Engineer: The target is a dTMP kinase from Pentapetalae, possibly just one domain of it: MISSYLANQSNLDDRAIHLLFSAIRWEKRSLMESKLRSGTTLIVDRYSFSGVAFSSAKGLDMKWCKAPEAGLLAPDVVIYLDISRAAERGGYGGERYEKLEFQKKVAQSYTTLQDSTWKIVDATLPIEIVEEQLRRIVVECVMTCHKGKPFAHLWQN

The starting design is an 88-residue minibinder: QPPSFSDIDWDKSVARVVIEYGDSESAEELIRRFAKSGPGLANVRFFGNSPADVEELREALAENGGNLAAAVRQMVAESERLDAEVNQ

Computed backbone of the complex, before any changes:
């Protein structure tokens, strides 16, 4: 637990927080590239999309949120685990309305970010079914992605 | 019948798969089990700017006296530690 004194010294604006997470993603870039060049397929648990979705749900401009992520490695596929049915049914604590509204904003931001590389999985299904769907998507993606394919990059024109 | 990892020619294939989610208690467990079942795969975990991730960053800042570079390095090290747990 951070004391109030230490918390005051660590308190940063939401935009600064967003930029620091972008820096963290950039710091791991060379590790990711090294693994890919050695032939290792990467399963990435959250990436620039959650960074943009959560920051924009706080009210930060989405175009601004995307800018520091531009040039990071782009995925071959994005699998979105959709839990909106579970969130609508509750499961939040005493601040239910505010937490539900924030999660709705996060989901809306994810929808705005979606493109043809995205696969939507209903994550309210039994775990075994979700895992099988993930495996199918990953296998199909890997079978079409050959070594030597140039790296694609996020959000550059 | 769904395809399996045994159908993949890992000498010829490599991909980048990103899994995204808003608020799911079981997503990490699924990813961990999924990666452990497939040779040729490695898990990479990032912080996703969620409220919990922001709390982690604030703790790293406090532990490093507000030094931004040190906090970033600590977060990267924690992210890599989580990768190692999943990949074992």
């Amino acid at each position: 637990m951070i004391s109030s004194y230490l918390a005051n010294q660590s308190n940063l604006d939401d935009r600064a927080i967003h930029l620091l997470f972008s820096a963290i993603r950039w710091e791991k870039r060379s590790l990711m590239e090294s693994k890919l060049r050695s032939g290792t397929t990467l399963i990435v648990d959250r990436y620039s999309f959650s960074g943009v979705a959560f920051s924009s749900a706080k009210g930060l401009d989405m175009k601004w949120c995307k800018a520091p992520e531009a040039g990071l490695l782009a995925p071959d596929v994005v699998i979105y685990l959709d839990i909106s049915r579970a969130a609508e049914r509750g499961g939040y604590g005493g601040e239910r309305y505010e937490k539900l509204e924030f999660q709705k904003k996060v989901a809306q931001s994810y929808t705005t970010l979606q493109d043809s590389t995205w696969k939507i999985v209903d994550a309210t299904l039994p775990i075994e079914i979700v895992e099988e769907q993930l495996r199918r998507i990953v296998v199909e993606c890997v079978m079409t992605c050959h070594k030597g394919k140039p790296f694609a990059h996020l959000w550059q024109n | 019948q769904p395809p399996s990892f045994s159908d993949i020619d890992w000498d010829k294939s490599v991909a980048r798969v990103v899994i995204e989610y808003g608020d799911s208690e079981s997503a990490e467990e699924l990813i961990r089990r999924f990666a452990k079942s497939g040779p040729g795969l490695a898990n990479v975990r990032f912080f996703g700017n969620s409220p919990a991730d922001v709390e982690e960053l604030r703790e790293a800042l406090a532990e490093n006296g507000g030094n931004l570079a040190a906090a970033v390095r600590q977060m990267v090290a924690e992210s890599e530690r989580l990768d190692a747990e999943v990949n074992q």

Where does it sit?

Analyst: Its two strands pair with the target's: the first with L42 to R46 and D76 to L81, the second with T41 to D45. The binder's opening loop and first helix meet the target helix carrying L134, V138 and V142, while its other helices cover target I17, L20, F21 and I24. Every structure and binding outcome here is a computational prediction, not a measurement. Each mutant is compared with the parent, the best design so far.

Engineer: Start with R45Y, in the binder's second strand. The arginine forms a salt bridge with target D45, and its backbone hydrogen-bonds to target K28.

Analyst: The mutant scores level with the parent, so the arginine stays. The tyrosine lies against target K35, and its backbone pairs with target T41 and I43, suggesting that the strand has slid. The new arrangement may offset the lost salt bridge.

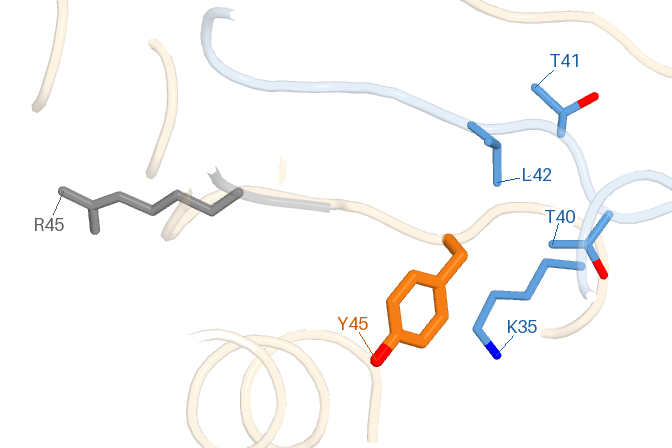
R45Y near target K35, T40, T41 and L42, with the old binder overlaid on the new pose, the old side chain gray, the new one orange and target residues blue. Here and below, any dashes link polar atoms that lie close in one sampled model; only those that persist from model to model count as bonds in the text.

Engineer: What about N49W? This loop asparagine hydrogen-bonds to target H18, R25 and S55, and touches F21 and G51.

Analyst: The calculation has no preference. Tryptophan gives up those hydrogen bonds and spreads across target I17, H18, F21, F54 and K58, while binder S50 and P51 lose touch with target F54. The added nonpolar contact probably just replaces what is lost.

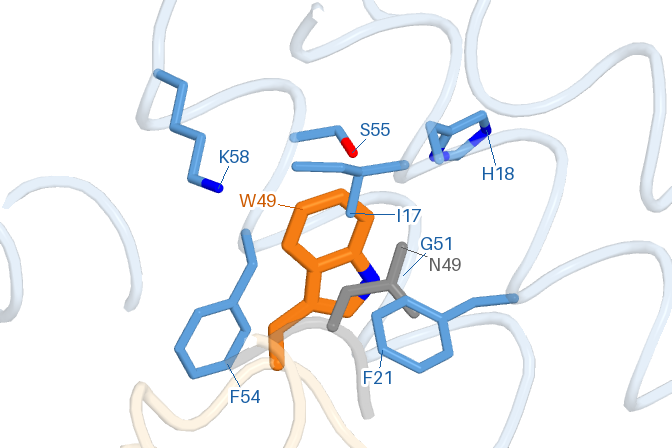
N49W among target I17, H18, F21, F54, S55 and K58.

Engineer: E28L is in the binder's first helix, where the glutamate only grazes target D45.

Analyst: The score is essentially unchanged. Leucine is just as marginal a contact. Removing a negative charge near an aspartate could help in principle, but these two seem too loosely associated for it to matter.

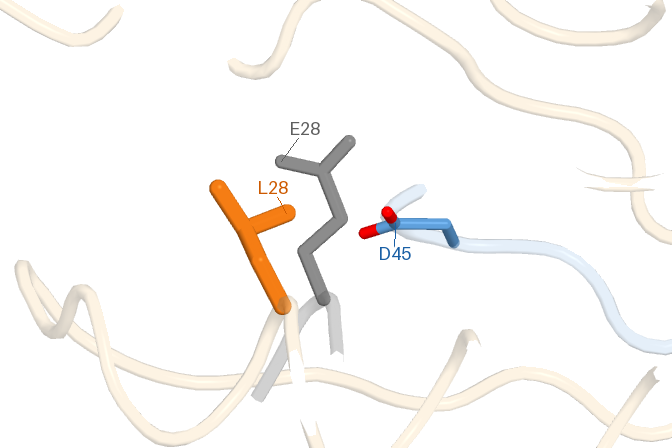
E28L beside target D45.

Engineer: And V72T, in the third helix? The valine rests against target I24.

Analyst: It is neither favored nor disfavored. Threonine, similar in shape but more polar, only brushes target L20, I24 and E27. Binder M75 and V76 also cover that isoleucine in the parent, which may make this contact dispensable.

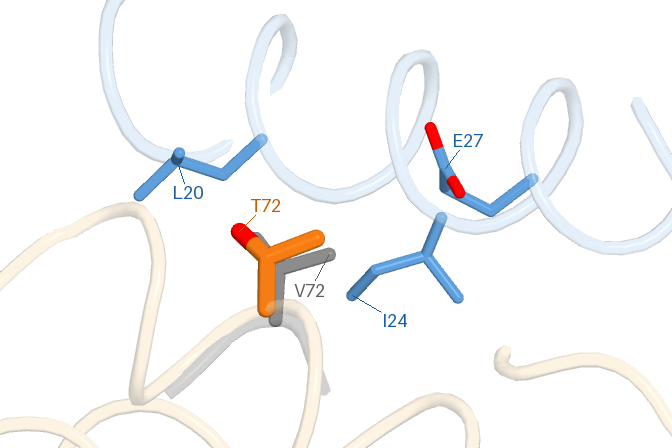
V72T with target L20, I24 and E27.

Engineer: D23N changes a loop aspartate that lightly touches target R46, I83, Y92, K99 and Q103.

Analyst: It scores alongside the parent. The asparagine stays at the fringe of target R46, I83 and Q103. The aspartate has no steady salt bridge in this parent, so neutralizing it presumably costs little.

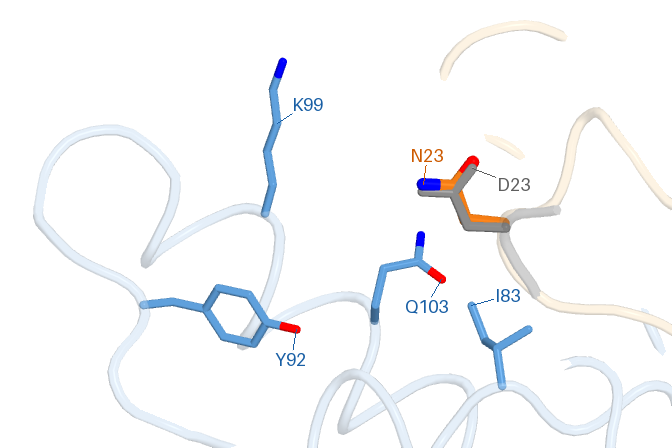
D23N near target I83, Y92, K99 and Q103.

Engineer: How does V44Y fare? In the second strand, binder V44 contacts target L42 and makes backbone hydrogen bonds with target I43 and D45.

Analyst: It is predicted to leave the complex about as stable as before. Tyrosine keeps those interactions and also reaches target L31 and K35. There appears to be room for a ring, but filling it earns nothing.

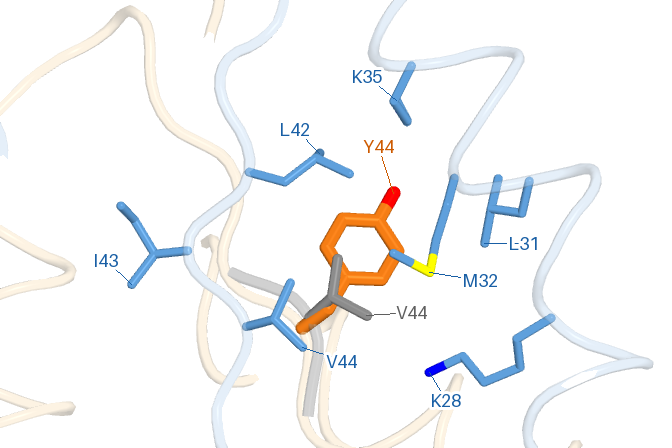
V44Y among target K28, L31, M32, K35, L42, I43 and V44.

Engineer: In the same strand, what does A42P do? The alanine's backbone pairs with target T41 and I43.

Analyst: The mutant is plainly inferior by the score and is dropped. Proline makes no lasting contact with the target, and binder P3 and I8 lose their contacts with target V139. Proline has no amide hydrogen to donate and restricts the backbone, so it probably disrupts the strand pairing.

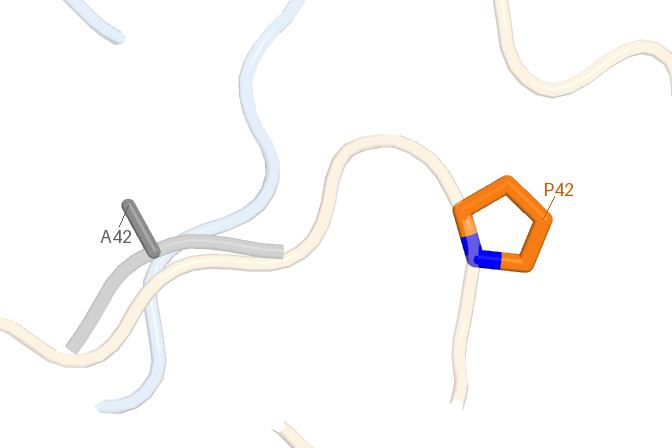
A42P, with the old binder overlaid on the new pose and no target residue near enough to draw.

Engineer: D53N alters the second helix, where the aspartate touches target F21 and forms a salt bridge with target R46.

Analyst: The two designs score about equally. Asparagine keeps the F21 contact and hydrogen-bonds to the same arginine, so the charge appears unnecessary.

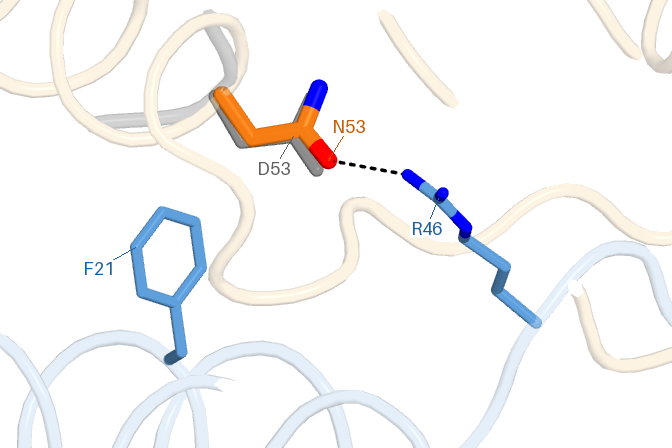
D53N with target F21 and R46.

Engineer: What of F5L, in the opening loop? The phenylalanine lies on target R135 and V139.

Analyst: The predicted stability hardly moves. Leucine keeps V139 and lets go of R135. A smaller hydrophobic side chain seems sufficient for this patch.

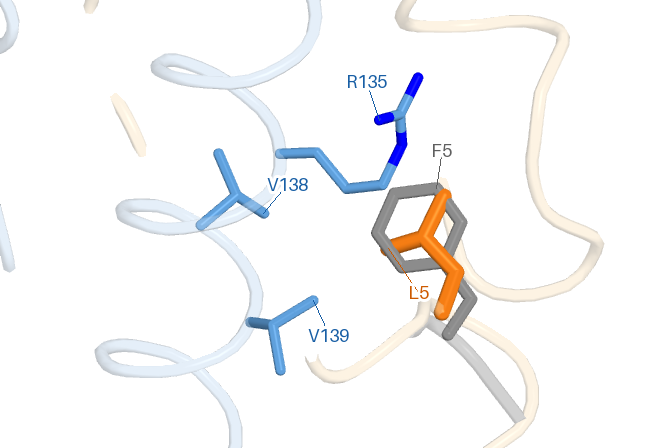
F5L beside target R135, V138 and V139.

Engineer: F46Q comes just after the second strand. Binder F46 touches target R25, K28, M32, V44, R46 and Y47, and its backbone pairs with target D45.

Analyst: This substitution is clearly favored by the calculation, and the mutant becomes the parent. Glutamine keeps the backbone pairing and the contacts with target R46 and Y47. Elsewhere, binder V44 gains target M32, binder A35 gains target I43, and the backbone of binder D23 hydrogen-bonds to target Q103. A flexible, polar side chain may suit these partly charged surroundings better than a bulky ring, letting its neighbors settle.

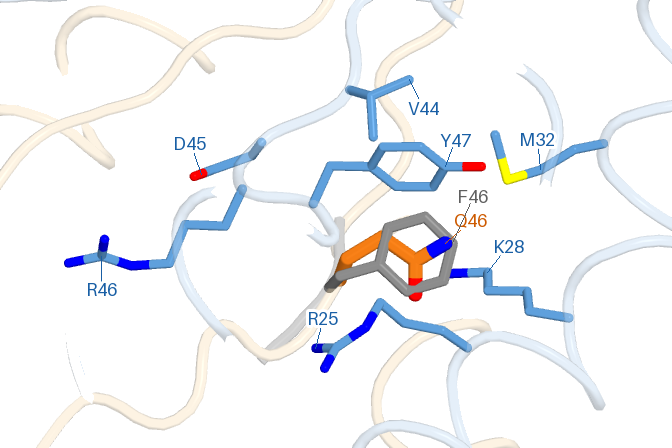
F46Q among target R25, K28, M32, V44, D45, R46 and Y47.

Engineer: With Q46 in place, how does A42P behave? The alanine still pairs with target T41 and I43.

Analyst: It scores far below the new parent and is discarded. Again the proline has no stable contact, and now binder G40 also loses its backbone bond to target T41, while binder A35 leaves target I43. A penalty in both backgrounds supports the inference that this position needs a backbone able to pair.

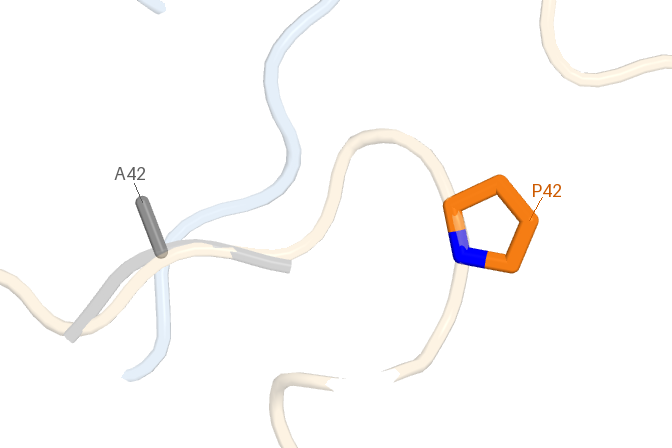
A42P in the Q46 background, with the old binder overlaid on the new pose and no target residue within drawing range.

Engineer: And D53Q? In this parent, the aspartate's only steady partner is target F21.

Analyst: The score does not separate them. The longer glutamine also rests on F21. As with asparagine, a neutral amide seems to serve as well as the acid.

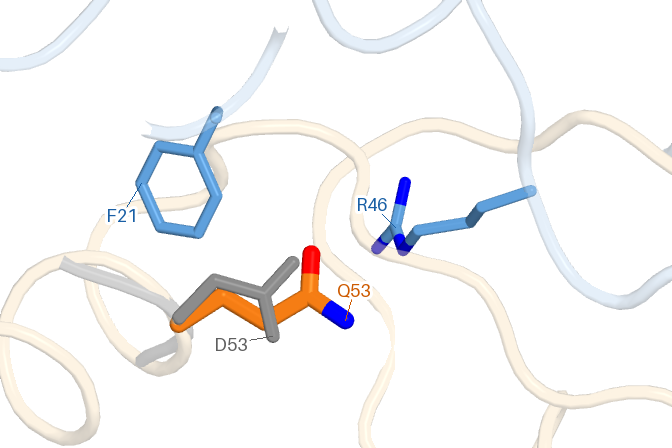
D53Q near target F21 and R46.

Engineer: F47E replaces a loop phenylalanine that contacts target F21 and hydrogen-bonds through its backbone to target R25.

Analyst: It is predicted neither to stabilize nor to destabilize the complex. Glutamate retains both interactions. The backbone bond needs no particular side chain, and glutamate's methylene groups may stand in for the ring.

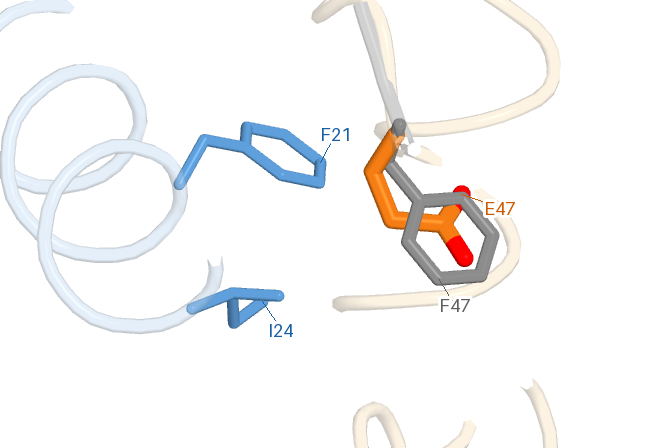
F47E beside target F21 and I24.

Engineer: What happens with R58A, in the second helix? Here the arginine only skims target S10, N11 and L12.

Analyst: The calculation rates it on a par with the parent. Alanine touches target A7 instead. The long, charged side chain probably contributes little at this edge of the site.

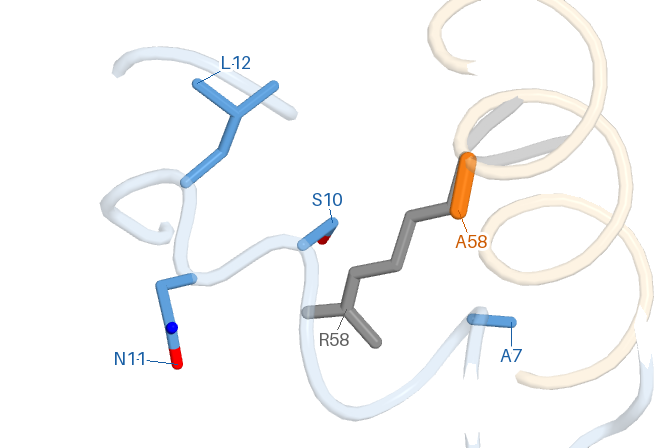
R58A with target A7, S10, N11 and L12.

Engineer: V54F is in that helix too, where the valine sits against target I17.

Analyst: The mutant is neither superior nor inferior by the score. Phenylalanine keeps I17 and extends to target D14, F21 and K58. The contacts do not explain why the wider coverage brings no gain.

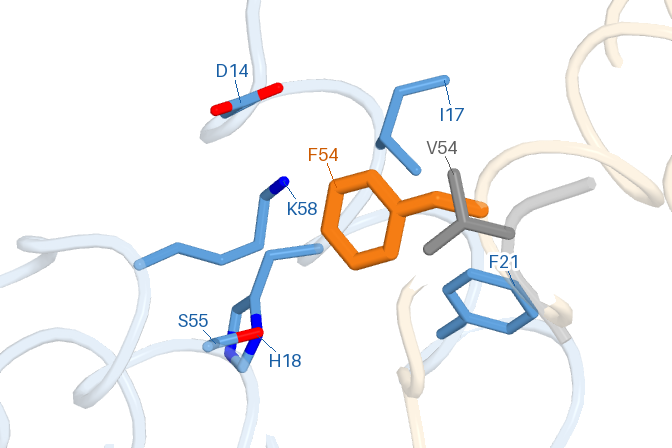
V54F among target D14, I17, H18, F21, S55 and K58.

Engineer: How about N43Y? This second-strand asparagine makes only glancing contact with target I43 and D45.

Analyst: It is predicted to stabilize the complex by a clear margin, and is carried forward. Tyrosine lies against target D45 and hydrogen-bonds to it, although binder Q46 loses contact with target R46. The ring likely provides the reach that asparagine lacks, placing a hydroxyl donor by the carboxylate.

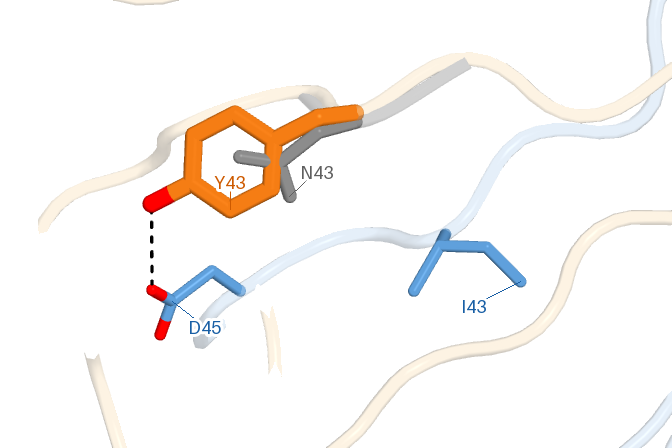
N43Y beside target I43 and D45.

Engineer: Which design is best overall?

Analyst: F46Q+N43Y, which scores far above the starting design and has a confidently predicted interface: QPPSFSDIDWDKSVARVVIEYGDSESAEELIRRFAKSGPGLAYVRQFGNSPADVEELREALAENGGNLAAAVRQMVAESERLDAEVNQ

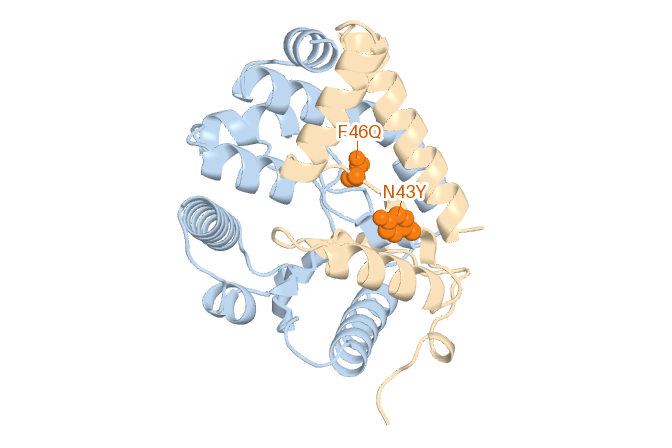
The whole final complex, with the target pale blue, the binder pale orange and the side chains that differ from the start as orange spheres.

Engineer: So what does this target want from a binder?

Analyst: The predictions favor strand pairing above all. Binder A15 to E20 pair with the target on both sides, and binder A42, V44 and Q46 run along target T41 to D45. Avoid proline at binder position 42. Around target D45, the calculation prefers a tyrosine at binder position 43 that can reach and hydrogen-bond, and glutamine over phenylalanine at binder position 46.

The rest of the modelled interface pairs hydrophobic side chains with hydrophobic patches: binder V17, I19 and F34 on target I43, binder I8 and W10 on target V142, and binder L57 and M75 on target F21. Binder R16 forms a salt bridge with target D76, and binder E20 hydrogen-bonds to target S50 and Y110. None of these positions is varied here, so their importance is inferred from contacts alone.

Elsewhere the predictions are tolerant. Removing the charge at binder positions 23, 28, 53 or 58 changes little, and larger rings at 44, 49 or 54 bring no benefit. They favor intact backbone pairing and well-placed polar groups beside it over simply adding bulk.